# Fitting a nanobody to a polar face of a quinone oxidoreductase

A surface rich in charged and polar side chains is awkward to bind: groups stripped of water need new partners, and the few hydrophobic patches must be met by side chains of suitable shape. This site, on an FMN-dependent NADH:quinone oxidoreductase from Cyanophyceae, poses that problem across helices, a loop and neighbouring strands. The binder is a 116-residue nanobody.

Target sequence: MKILRIDSSVRYTHSVSRQLTDELLSRLTQQHPDAEIIVRDVAKGLPFVNEAMVAAYNTPDEDRTPEQKEILQPSNELVAELQAADLLVMGVPIYNFSVPAPLKAYIDLVARANLTFTYSSEGPKGLLKDRPTYIIITSGGTTVGSDIDYTSGYLKLVLGFLGIESIEIIAADSLSRTGSDKLERVREQLQALPTA

Starting nanobody: EVQLVESGGGQVETGGSLRLSCQASGSRSDIFTQAWFRQRPGKEREFVATIILSTGLTTYGSSVKGRFTISRDNAKSTVYLQMNSLKPEDTAVYYCYALVRTSSSWGQGTQVTVSS

All structures and binding outcomes here are computed predictions, not experimental measurements. Numbering is sequential along each chain and follows no antibody scheme.

At the start, the binder's CDR2 loop lies against the target helix carrying D22, E23 and S26. CDR3 reaches target L25, T29 and I37, while binder F37, Y97 and W106 gather around target P33. Each design edits the best one so far, called the working design.

## Design 1: T33V

T33V, in CDR1, leaves predicted binding about the same. Threonine only grazes target D22 and S26, whereas the similarly shaped valine rests against S26, and binder T50 gains a hydrogen bond to that serine. These contacts bring no clear advantage, so the starting nanobody remains the working design.

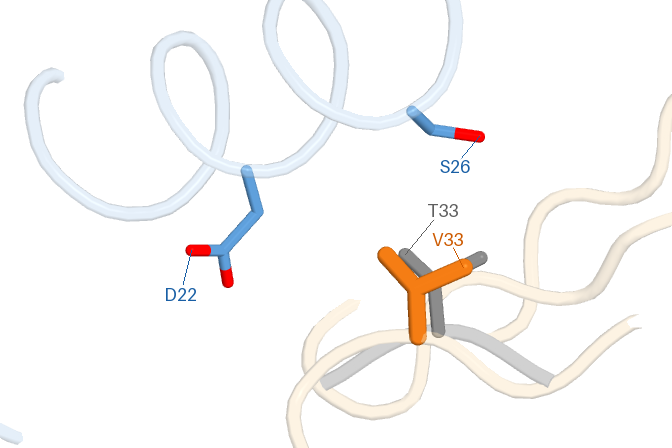
T33V beside target D22 and S26, with the old side chain gray, the new one orange and target residues blue. Only one of the repeated predictions is pictured each time, with dashes for its possible hydrogen bonds; the text follows the consensus of the predictions, so the two can differ.

## Design 2: T33S, I52F, S54A

Combining T33S in CDR1 with I52F and S54A in CDR2 comes out about level in the prediction. The nanobody shifts: S33 has no steady contact, F52 exchanges target E23 for D22, and A54, lacking the hydroxyl that bonded to D22, meets target Y12. Binder F32 moves from target D22 and L25 to R5 and V39. Gains and losses may cancel, and the edits are dropped.

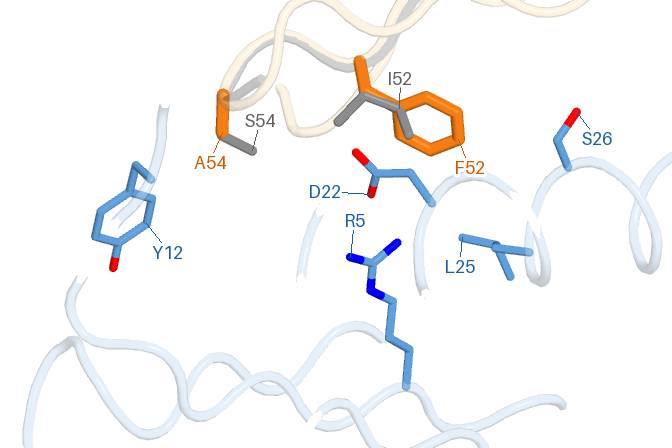
I52F and S54A near target Y12, D22 and S26, with the old binder laid onto the new pose.

## Design 3: I52V, L57Y

With I52V and L57Y in CDR2, the nanobody is predicted to bind far better. The smaller V52 sits against target D22 and E23 instead of E23 and S26. Y57 keeps leucine's partners, target E23 and R187, and its broad ring and polar tip may suit those long charged side chains.

Binder T50 and T55 also gain hydrogen bonds to target S26 and E23 respectively, and binder F37 reaches target Q30. This suggests a closer fit along the helix, though neither edit can be credited alone. Both enter the working design.

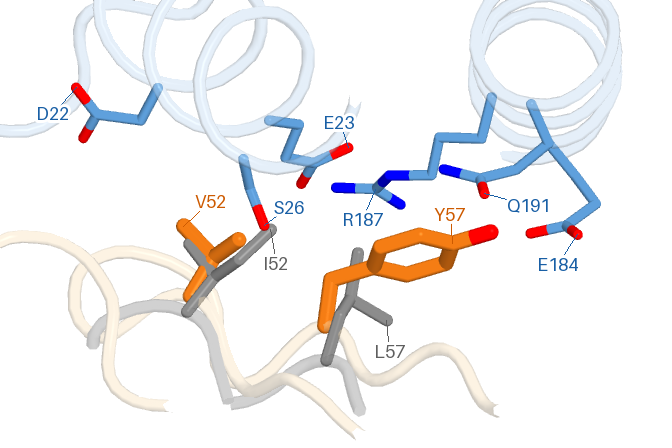
I52V and L57Y with target D22, E23, S26 and R187.

## Design 4: F32I

The CDR1 edit F32I is superior by the score and is carried forward. Phenylalanine touches target D22 and L25; isoleucine keeps only D22, while binder T55 adds packing against target E23. A smaller side chain may let the neighbouring loops settle more comfortably, even as it gives up a contact.

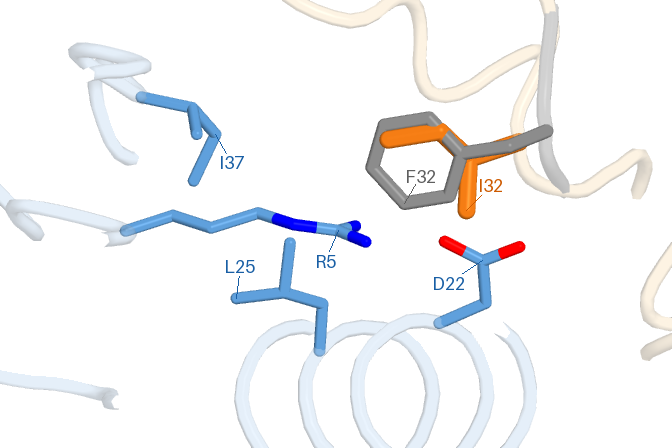
F32I beside target D22 and L25.

## Design 5: R28T, T55S, R101Y

R28T, T55S and R101Y, one in each CDR, make little difference by the score. Binder position 28 has no steady contact either way, and S55 preserves the hydrogen bond to target E23. Y101 stays against target V39 and removes a positive charge near target R5 and R18, but forfeits the salt bridge to target D7. That may be an even trade. The working design stands.

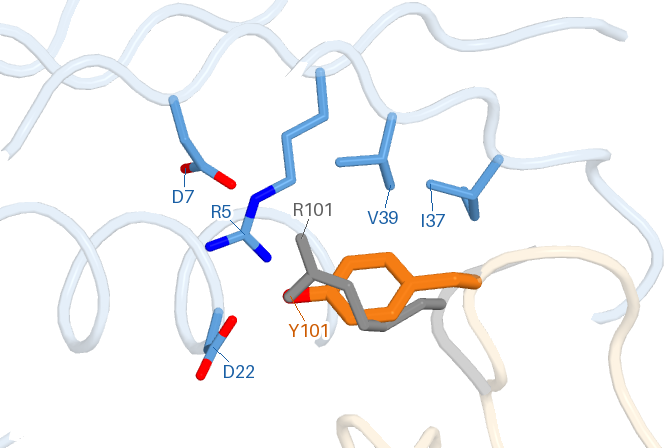
R101Y among target R5, D7 and V39.

## Design 6: I32Y, R101Q, S104D

I32Y in CDR1, with R101Q and S104D in CDR3, comes out far behind in the prediction and is discarded. The model cannot place this nanobody reliably, so only the old contacts offer clues. Tyrosine adds bulk beside target D22, glutamine cannot form the salt bridge to target D7, and aspartate brings negative charge toward the loop bearing target D34. Any of these could contribute.

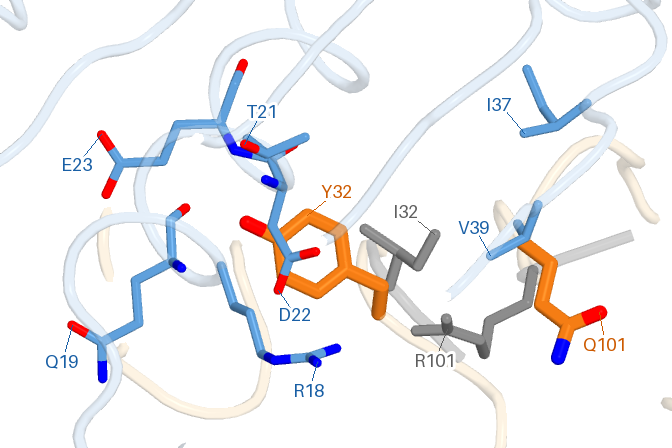
R101Q and I32Y near target R18, D22 and V39, with the variant laid onto the earlier design's pose.

## Design 7: V52E, S104R

The pair V52E and S104R is much less likely to bind, by the model, and is not kept. No dependable arrangement emerges. Binder V52 lies against target D22 and E23, where glutamate would plausibly be repelled. Arginine might also disturb the hydrogen bond from binder S104 to the backbone of target P33, but the effects cannot be separated.

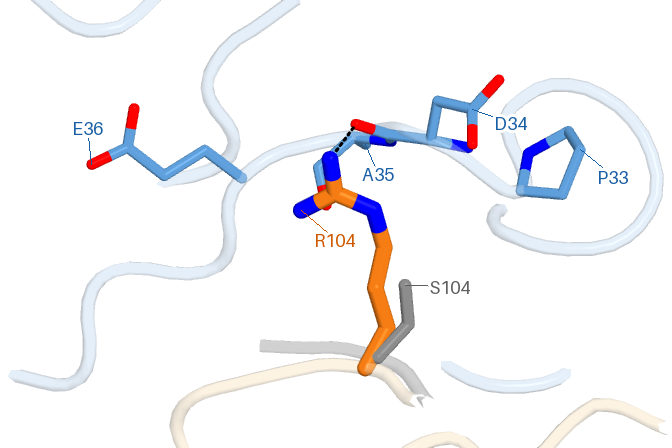
S104R beside target P33, D34 and A35.

## Design 8: T55I, Y57V, L99I

Together, T55I, Y57V and L99I are far inferior by the score, leaving the working design unchanged. The new contacts are uncertain. Chemically, I55 lacks the hydroxyl that bonds to target E23, and V57 offers less surface to target E23 and R187. I99 branches closer to the backbone than leucine, which may fit poorly against target L25, T29 and I37.

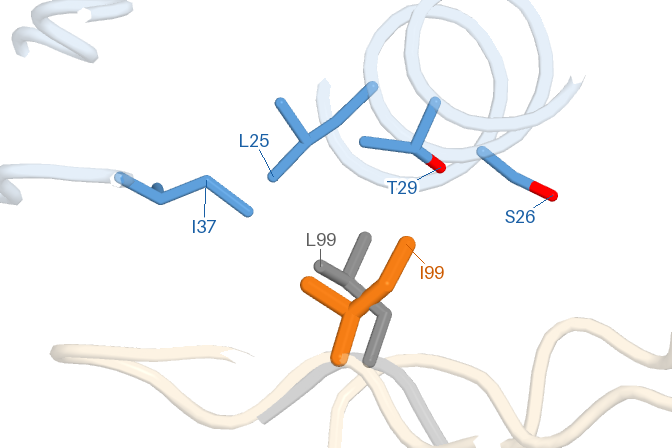
L99I with target L25, T29 and I37.

## Design 9: T102I

The single CDR3 edit T102I is predicted to bind far worse, so threonine stays. It only brushes target I37, and isoleucine makes similarly faint contact with target E36 and I37. The contacts do not explain so large a loss.

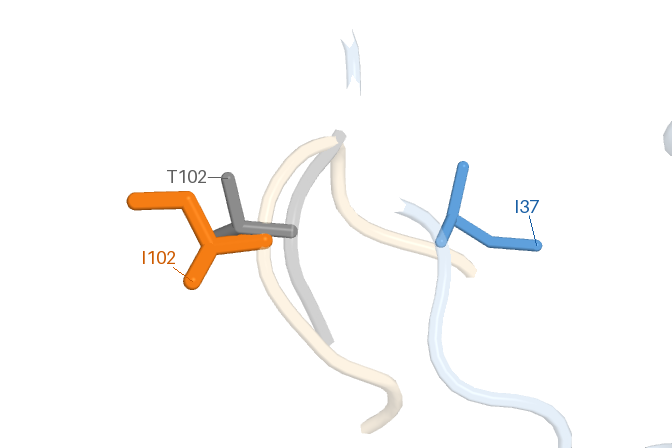
T102I next to target I37.

## Design 10: V52Y, L99F, R101K

V52Y, L99F and R101K put the nanobody far behind in the prediction, and none is retained. Its placement on the target is unreliable. The rings at binder positions 52 and 99 may crowd the helix carrying target D22 and L25, while lysine may not reproduce arginine's salt bridge to target D7. Design 2 accommodates F52 with a shifted pose, so bulk there is not always costly.

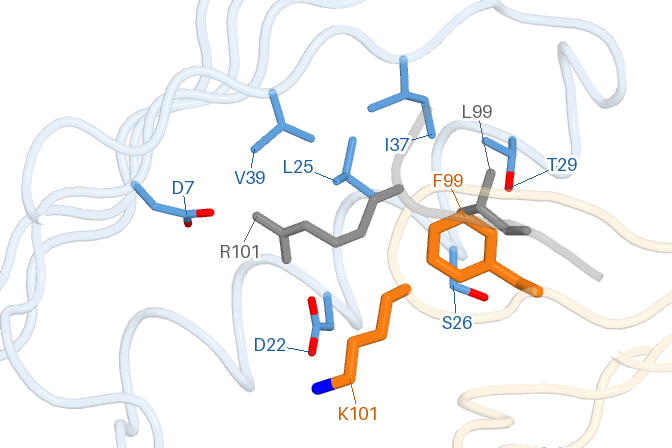
L99F and R101K near target D7, L25, T29 and V39.

## Design 11: T55S, V100L, S104Q

With T55S in CDR2 and V100L and S104Q in CDR3, the nanobody is more likely to bind, by the model. S55 still touches target Q19 and bonds to E23, and position 100 has no steady contact before or after. The longer Q104 replaces serine's hydrogen bond to the backbone of target P33 with one to that of A35, and also lies against target D34. This reach is a plausible source of the gain, although no variant isolates it. All three edits join the working design.

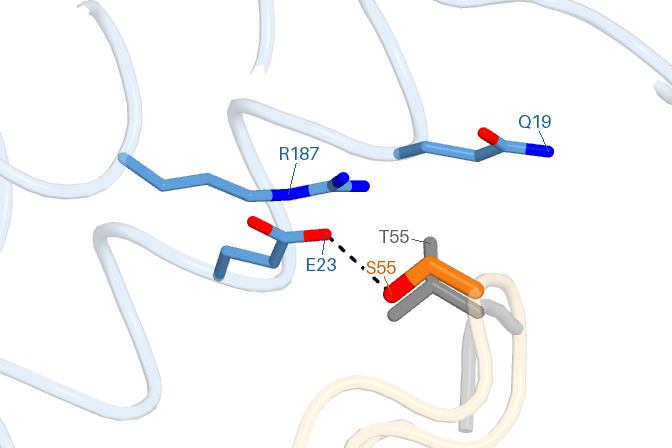
T55S with target Q19, E23 and R187.

## Design 12: S55F, Q104G

Predicted binding is far worse with S55F and Q104G, and both are dropped. The model finds no trustworthy pose. Phenylalanine puts a bulky ring where a hydroxyl bonded to target E23, and glycine removes the side chain that reached target D34 and A35. Losing polar contacts in both loops may account for the result.

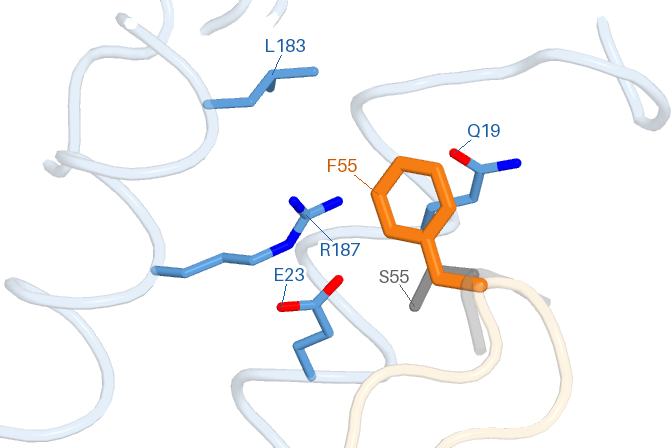
S55F near target Q19, E23 and R187.

## Design 13: Y57R, Q104H

Y57R with Q104H is inferior by the score and is not adopted. R57 retains contact with target E23 and R187 and gains a salt bridge to target E184, but brings its positive charge close to R187. H104 hydrogen-bonds to target D34 instead of the A35 backbone. Binder R45 loses its salt bridge to target D34, and binder T59 its hydrogen bond to target Q30. The new charge pair apparently cannot repay these costs.

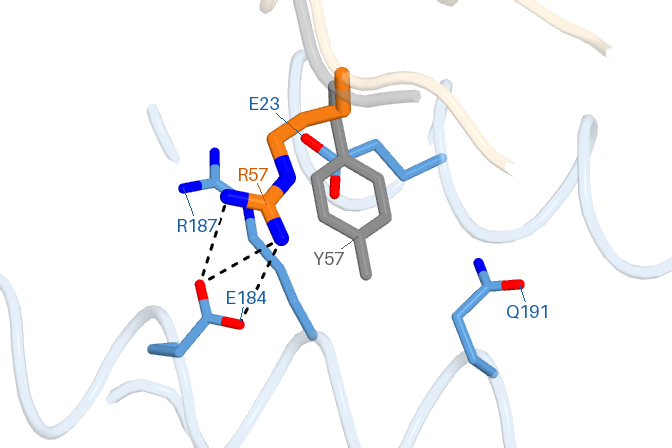
Y57R among target E23, E184 and R187.

## Design 14: I32F

I32F, which restores the starting residue, comes out behind in the prediction. The ring regains target L25 and binder Y57 reaches target Q191, but binder L99 loses L25. Competition for L25 cannot be the whole explanation, since F32 and L99 share it at the start. The preference for isoleucine agrees with design 4, and I32 stays.

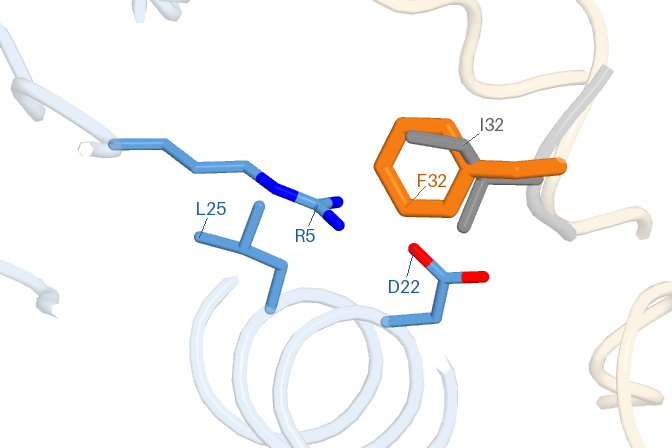
I32F beside target R5, D22 and L25.

## Design 15: T50I

The nanobody carrying T50I in CDR2 is predicted to bind worse. Isoleucine touches target S26 but cannot replace threonine's hydrogen bond, and binder L99 again loses target L25. Covering a serine hydroxyl without offering it a partner is a likely penalty, so T50 remains.

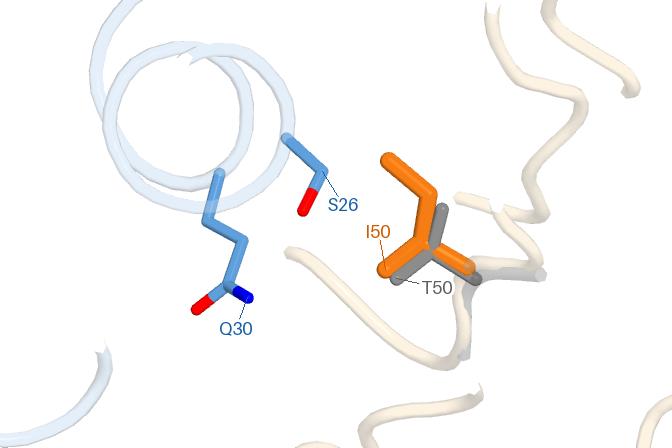
T50I with target S26 and Q30.

## Design 16: Q34I

Q34I, in CDR1, is about as likely to bind as the working design, by the model. Neither side chain makes steady contact with the target, which fits the neutral outcome. The edit is not kept.

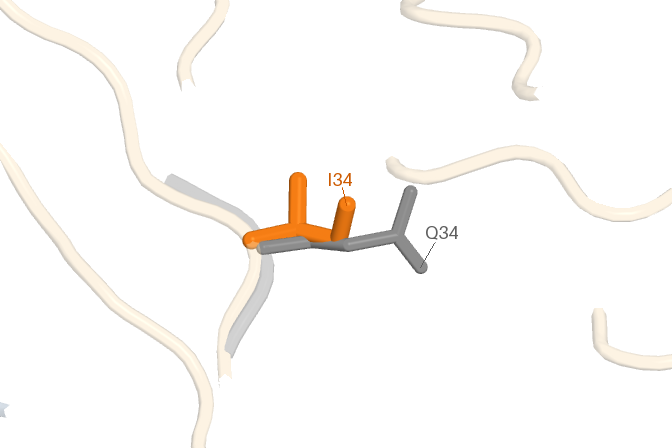
Q34I, with no target residue close enough to be drawn.

## Design 17: T102G

T102G in CDR3 roughly ties with the working design by the score and is not carried forward. Threonine skims target I37 and V39, and glycine only I37. The threonine side chain therefore seems dispensable, suggesting that the loss in design 9 comes from something isoleucine introduces.

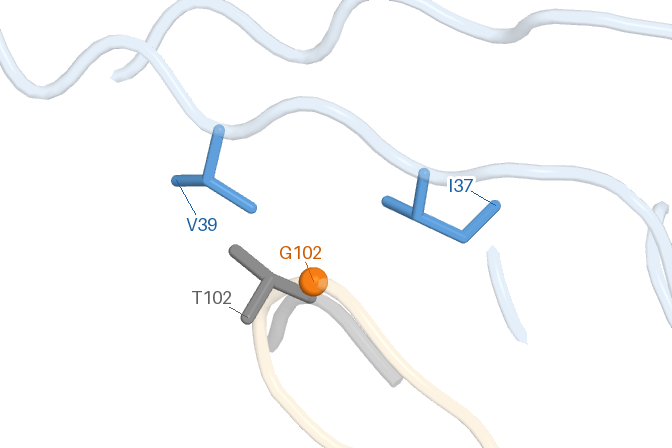
T102G near target I37 and V39.

## What this target wants from a binder

The best overall is design 11, predicted to bind far better than the start, with a confidently modelled interface. It carries F32I, I52V, T55S, L57Y, V100L and S104Q.

Final nanobody: EVQLVESGGGQVETGGSLRLSCQASGSRSDIITQAWFRQRPGKEREFVATIVLSSGYTTYGSSVKGRFTISRDNAKSTVYLQMNSLKPEDTAVYYCYALLRTSQSWGQGTQVTVSS

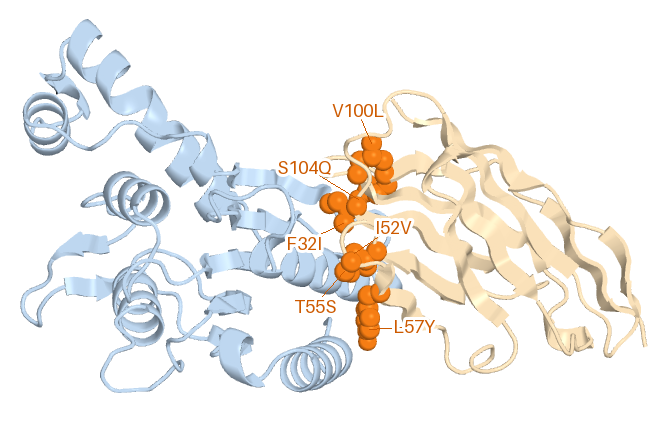
The final complex, with the target pale blue, the binder pale orange and side chains that differ from the start as orange spheres.

Along the target helix, the predictions favor small hydroxyl side chains: binder T50, S54 and S55 bond to target S26, D22 and E23 respectively, with threonine also serving at 55. Beside them, they favor compact hydrophobic residues at binder positions 32 and 52, and tyrosine at 57 against target E23 and R187.

Around the target loop, binder F37, Y97 and W106 surround target P33, and binder R45 pairs with target D34, though no edit tests these positions. The favored design also has a polar Q104 reaching the target backbone and L99 covering target L25 and T29.

Single edits argue against phenylalanine at binder position 32 and isoleucine at 50 or 102. Less certainly, because the edits come in groups, the predictions disfavor negative charge at 52 or 104, hydrophobic residues at 55, arginine or valine at 57, and reshaping L99.